# A helical minibinder against a MarR-type protein

The starting design was a 93-residue minibinder that laid three helices against an HTH marR-type domain-containing protein from Oscillospiraceae.

Target: MRHDDSRRLGPTLGWAAQMARCAMDARVSCYDVTPVQTHVLMYLHQHGGRVPQRELTEFMRAKPSTVNGILDRMEEKGLVRRTVSDTDARQRLITLTDKGRERQTRFTESFLASEEAMVRGFSAEERETLLRLLDRIVENLKEELHT

Starting design: SEPFYKIHRAVSEINLNLTEETEKKLKELEKEFQKVFEESFQQAFREFDESGDDSDEAVKELNRKVGDAMYDFVDIKALIQKVLKKVEEKKKQ

The two are predicted to dock like this:
Amino acid sequence: MRHDDSRRLGPTLGWAAQMARCAMDARVSCYDVTPVQTHVLMYLHQHGGRVPQRELTEFMRAKPSTVNGILDRMEEKGLVRRTVSDTDARQRLITLTDKGRERQTRFTESFLASEEAMVRGFSAEERETLLRLLDRIVENLKEELHT
Amino acid sequence: SEPFYKIHRAVSEINLNLTEETEKKLKELEKEFQKVFEESFQQAFREFDESGDDSDEAVKELNRKVGDAMYDFVDIKALIQKVLKKVEEKKKQ
Repeated sequence: MRHDDSRRLGPTLGWAAQMARCAMDARVSCYDVTPVQTHVLMYLHQHGGRVPQRELTEFMRAKPSTVNGILDRMEEKGLVRRTVSDTDARQRLITLTDKGRERQTRFTESFLASEEAMVRGFSAEERETLLRLLDRIVENLKEELHT
Repeated sequence: SEPFYKIHRAVSEINLNLTEETEKKLKELEKEFQKVFEESFQQAFREFDESGDDSDEAVKELNRKVGDAMYDFVDIKALIQKVLKKVEEKKKQ
């Protein structure tokens, strides 16, 4: 039996992408951290858990006032601690707390679980076929856009 | 974003029967991925700072942009770490 080809792929792709984003946001929203705060926590973790604030500012490429505001909120939440540098009283050292480390770990775990929810009940073959077809769509549209 | 898409596809296509050459290529992809991620969030901060707007709405927009980049980052990082772990296991055999 021939399928009705009036159903368009574009709206379905758009809705699926929106649903994937909404589900991901819902999974991470139960933690008391923002994406910006999580990003700072990831940087601190990757760099030994304690860095000069100047290094963080350079990494973010943000104005000092912006970085100070972010760190004020994170310290209020107990995610980081600020201390004065022993060698320069105007320099601050930013230290990742146990709470901050725990929140970063929880974000990662919840985020990865979102992928499993999306493909629940798929066979490995179904998942691979979907990815292959999505790649072909991207390739076809790149040719149309001359990129 | 297209840079994230390209890196994600390249990592997923790496042969799991890895040689030392393909392990080196995977580590190079990890470095490129980290750079693309850093550039994405730095751009979001730059746009926020240049706007001169620090309202709650501007902060929400900054967090939305950083969140978009972070979602791509966590997926690809998890995949790269999974493949690198398999390489280490095969080297012990």

All structures were computed, and every effect described rests on a prediction model's rating of the interface, with nothing measured.

Binder helix 1 faced the target's charged D135, E139 and K142. Helix 2 ran past target H39 and the stretch from F59 to T66. Helix 3 covered a largely nonpolar surface including target P35, V36, M42 and F111.

## The core under helices 2 and 3

The first mutant, F41V with M70S, left predicted binding essentially unchanged. Binder F41 had touched target H39 and F59, and valine kept only H39. Binder M70 had nestled among target P35, T38, H39, M42 and F107, whereas serine merely grazed F111. The contacts did not explain why losing so much packing cost so little. The start remained the running best.

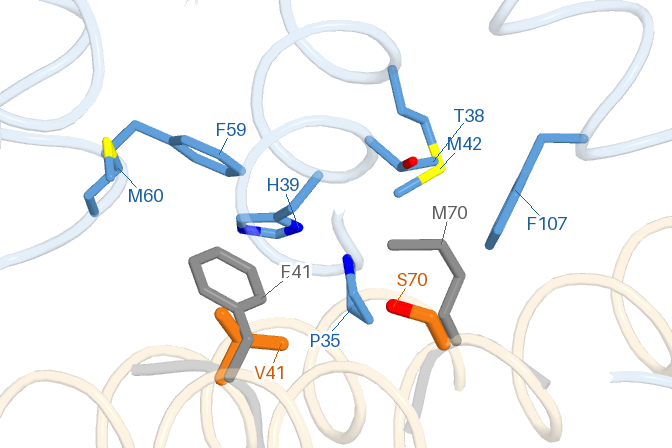
Binder M70S and F41V near target H39, M42 and F59, with old side chains gray, new ones orange and target residues blue. Here and below, any dashes link polar atoms that lie close in one sampled model; some don't hold up in repeat predictions, and the text doesn't count them.

F41N with N63F scored far below the start. Binder N63 had hydrogen-bonded to target T34 and the backbone of V36, which a phenylalanine side chain cannot do. That loss was a plausible cause, but the mutant could not be placed reliably, and F41N may have contributed.

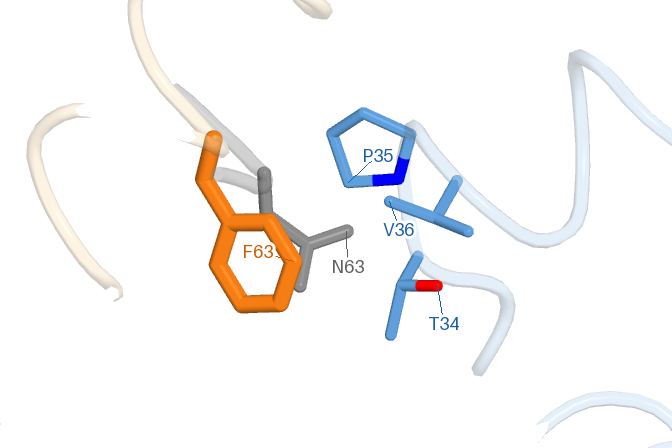
Binder N63F beside target T34, P35 and V36.

D49P with F73W was strongly disfavored by the calculation. Binder D49 had hydrogen-bonded to target T66 and the backbone of K63, while proline made no lasting contact. Binder position 73 lay against target M42 with either ring. The lost bonds, and proline's tendency to disrupt helices, seemed the likelier explanation.

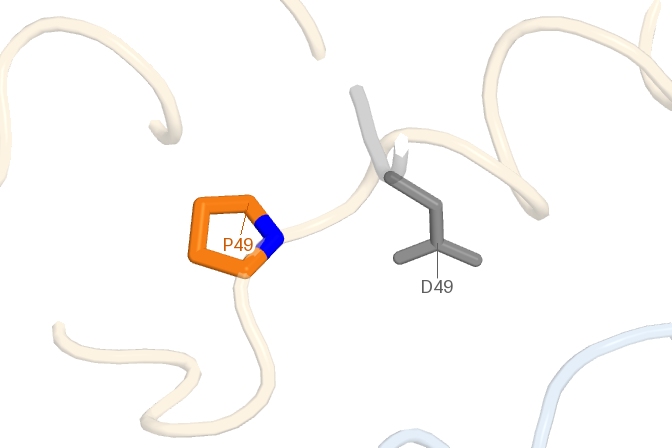
Binder D49P, with the old binder laid onto the new pose and no target residue near enough to draw.

## Helix 1 and the polar contacts of helix 3

Y5W with D68E was predicted to be neutral and was not kept. Like tyrosine, binder W5 hydrogen-bonded to target D135 and leaned on V138, and binder E68 preserved the salt bridge to target R21. Both swaps conserved the existing chemistry, which probably explained the tie.

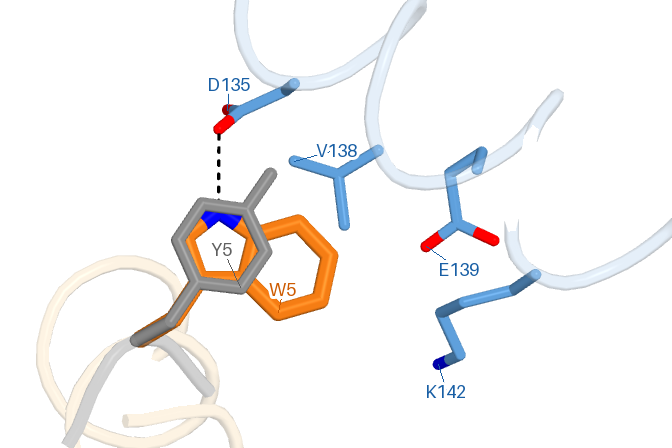
Binder Y5W among target D135, V138, E139 and K142.

S12R with Y71Q scored above the start and became the running best. Binder S12 had made no stable contact, but arginine reached target L131 and formed a salt bridge with D135. Binder Q71 kept tyrosine's contacts with target M24 and F111 while giving up R21 and a hydrogen bond to D25. The added positive charge by an acidic patch may have driven the gain, although the swaps came together.

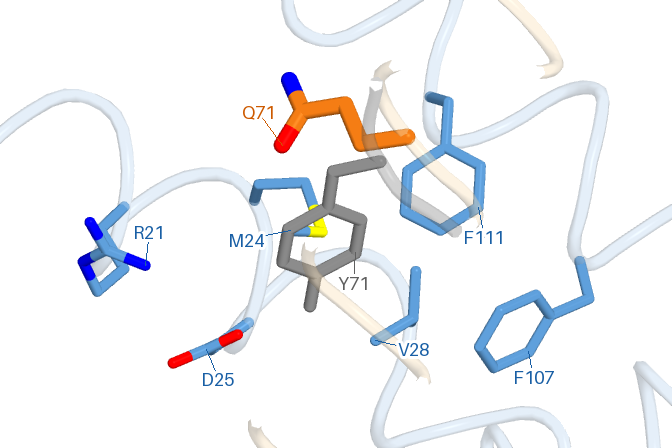
Binder Y71Q near target R21, M24, D25 and F111.

For E38R with N63V, predicted affinity was far lower than for the running best. Binder E38 had rested on target F59, and binder N63 had bonded to target T34 and V36. No dependable pose emerged, but valine, like phenylalanine, lacks a side chain that could make those hydrogen bonds. The charge reversal could also have mattered.

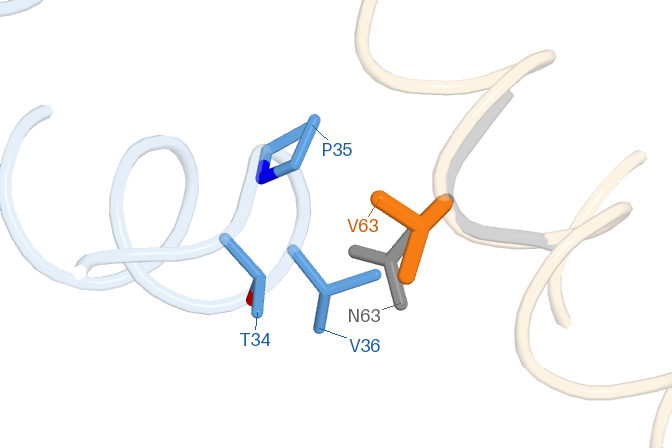
Binder N63V, laid onto the earlier design's pose, beside target T34, P35 and V36.

R9E with F48I reduced predicted binding. Binder R9 had formed salt bridges with target D135 and E139, and glutamate, presumably repelled, held neither. Binder I48 lost phenylalanine's contact with target T66, and binder R12 slipped off target L131. Either swap could have carried the penalty.

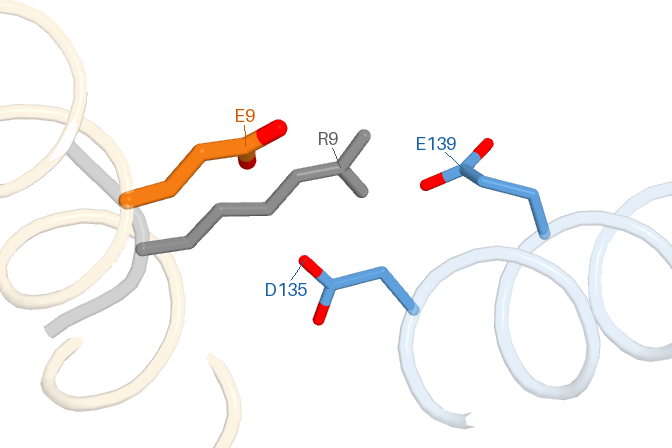
Binder R9E opposite target D135 and E139.

N63E with Q71Y scored level with the running best, which stayed in place. Binder E63 retained the hydrogen bonds to target T34 and the V36 backbone, suggesting that this position needed a hydrogen-bond acceptor more than asparagine specifically. The restored binder Y71 regained target R21 and D25 without net benefit, hinting that R12 had supplied the earlier gain.

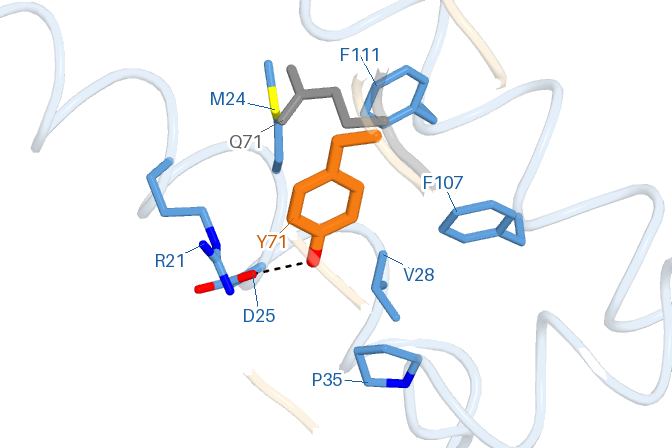
Binder Q71Y among target R21, M24, D25, V28, F107 and F111.

The calculation was indifferent to Y5F with Q42H. Binder F5 lost the hydrogen bond to target D135 but still lay against D135 and V138, so a ring alone appeared sufficient. Binder H42 reproduced glutamine's bond to the backbone of target F59 and its contact with R61. Neither swap was carried forward.

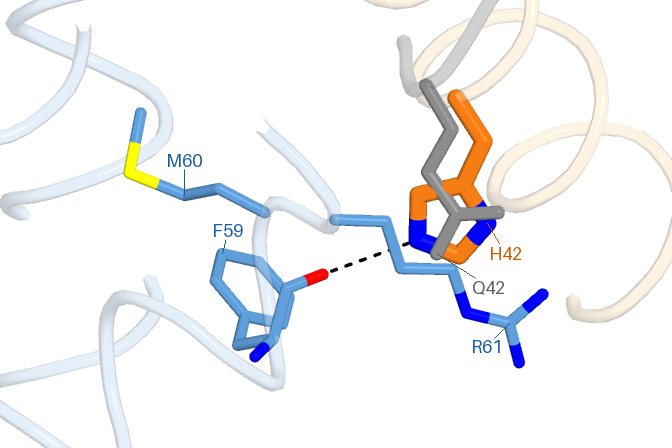
Binder Q42H beside target F59, M60 and R61.

## The target loop around K63 and the neighboring core

D49N with M70W was predicted to be deleterious. Binder N49 still touched target K63 but lost both of aspartate's hydrogen bonds. Binder W70 kept methionine's neighbors and added a bond to the backbone of target P35. Losing the carboxylate seemed the more likely cause, though crowding by tryptophan could not be excluded.

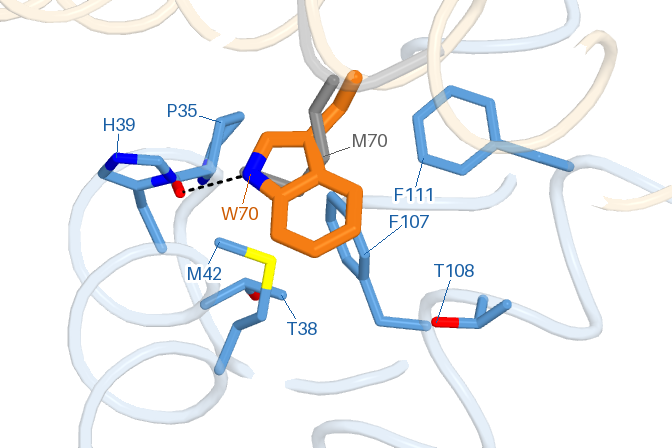
Binder M70W among target P35, T38, H39, M42, F107 and F111.

With F45W and D49Y, predicted affinity was much lower. Binder F45 had fitted among target V36, M60, A62, T66 and I70, one helical turn from binder D49 and its bonds at the loop. Two larger side chains may have overfilled this corner, but the mutant's placement was too uncertain to tell.

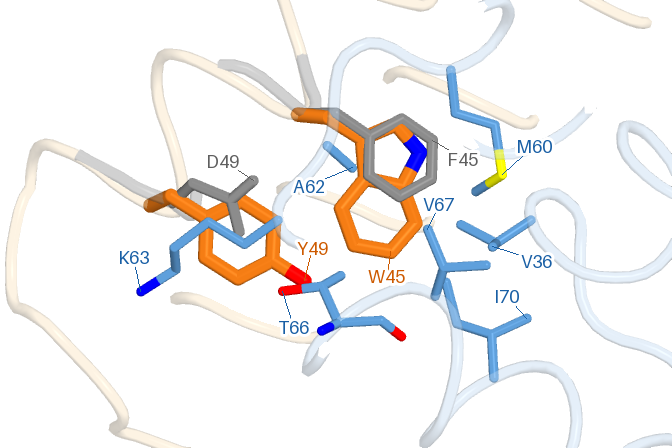
Binder F45W and D49Y, laid onto the earlier design's pose, near target V36, M60, K63 and T66.

## The flanks near target E115 and D135

E38N with D75V improved predicted binding, and both swaps joined the running best. Binder D75 had sat close to the like-charged target E115. Valine packed against that residue instead, and binder A78 regained contact with target L112. Binder position 38 touched target F59 before and after, so relief of charge repulsion was the simplest reading, though it was not isolated.

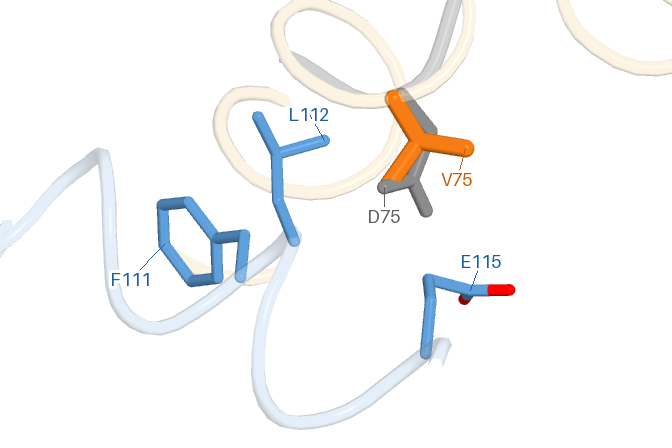
Binder D75V near target F111, L112 and E115.

R12M with F73N scored below this new running best. Binder M12 lost the salt bridge to target D135 and only brushed L131, while binder N73 scarcely reached target M42. An ion pair and nonpolar packing were lost together, so their shares could not be separated.

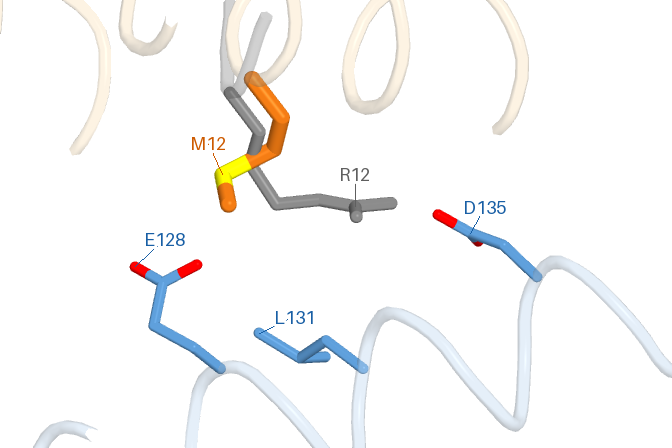
Binder R12M near target E128, L131 and D135.

## Around target H39 and F111

F37Y with F41T was favored by the calculation and became the running best. Binder F37 had no persistent contact in the preceding design, whereas tyrosine lay against target H39 and hydrogen-bonded to it. Binder T41 kept its own contact with H39, and binder F45 and V66 now touched that histidine too. The new hydroxyl at 37 may have secured H39 while the smaller residue at 41 made room.

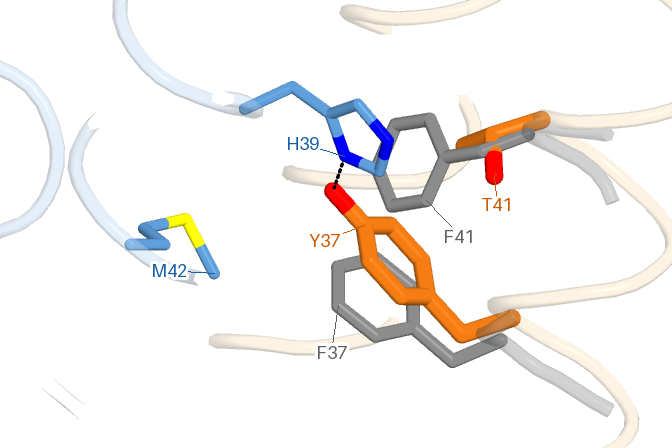
Binder F41T and F37Y beside target H39 and M42.

After T22S with Q71Y, predicted affinity was about the same, and neither swap was retained. Binder position 22 stayed out of the interface. Binder Q71 had touched only target F111, and tyrosine added M24 and a hydrogen bond to E115. Once again, extra contacts there brought no evident advantage.

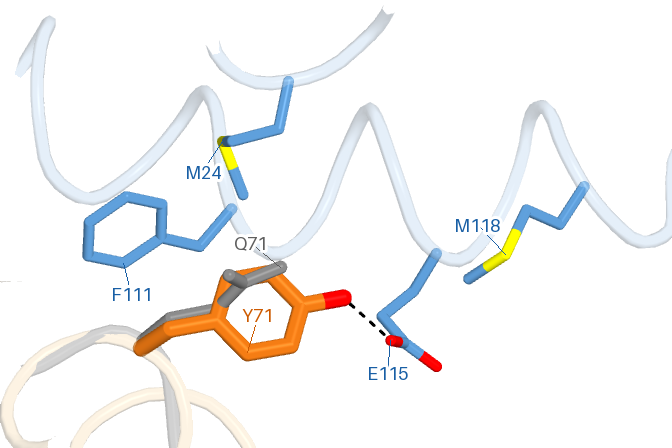
Binder Q71Y near target M24, F111, E115 and M118.

M70L with K82E was predicted to be neutral, leaving the running best as it was. Binder L70 held target T38, M42, F107 and F111 but let go of P35 and H39, and binder position 82 had no stable contact with either charge. This agreed with the tolerance seen earlier for serine at 70.

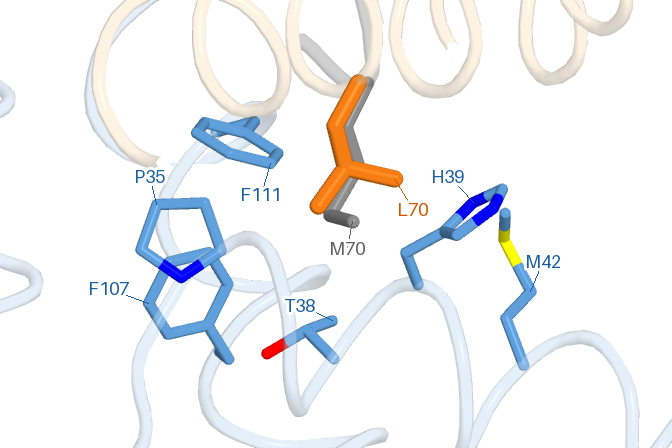
Binder M70L among target P35, T38, H39, M42, F107 and F111.

## The whole interface

The best design overall carried S12R, F37Y, E38N, F41T, Y71Q and D75V. It scored far above the start, and its interface was predicted with confidence.

Final design: SEPFYKIHRAVREINLNLTEETEKKLKELEKEFQKVYNESTQQAFREFDESGDDSDEAVKELNRKVGDAMQDFVVIKALIQKVLKKVEEKKKQ

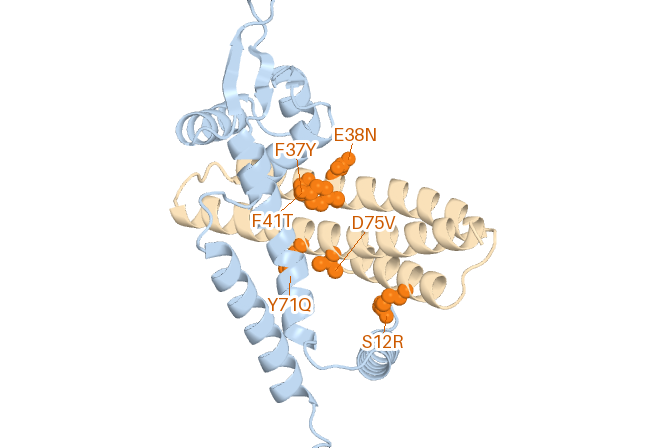
The final complex, with the target pale blue, the binder pale orange and side chains that differ from the start as orange spheres.

Because swaps came in pairs, preferences at single positions remained inferences. On binder helix 1, the predictions favored arginines at 9 and 12 facing the acidic patch of target D135 and E139. On helix 2, they favored tyrosine at 37 with a small neighbor at 41 against target H39, phenylalanines at 45 and 48, and aspartate at 49 for target K63 and T66. On helix 3, they favored a hydrogen-bond acceptor at 63 for target T34 and V36, phenylalanine at 73 against target M42, and a nonpolar residue at 75.

Binder positions 5, 42, 68, 70 and 71 each accepted alternatives, and more contacts did not reliably mean higher predicted affinity. The calculation disfavored designs with acidic side chains facing target D135, E139 or E115, nonpolar residues at binder 63, any tested replacement of binder D49, or added bulk at binder 45 and 49 together.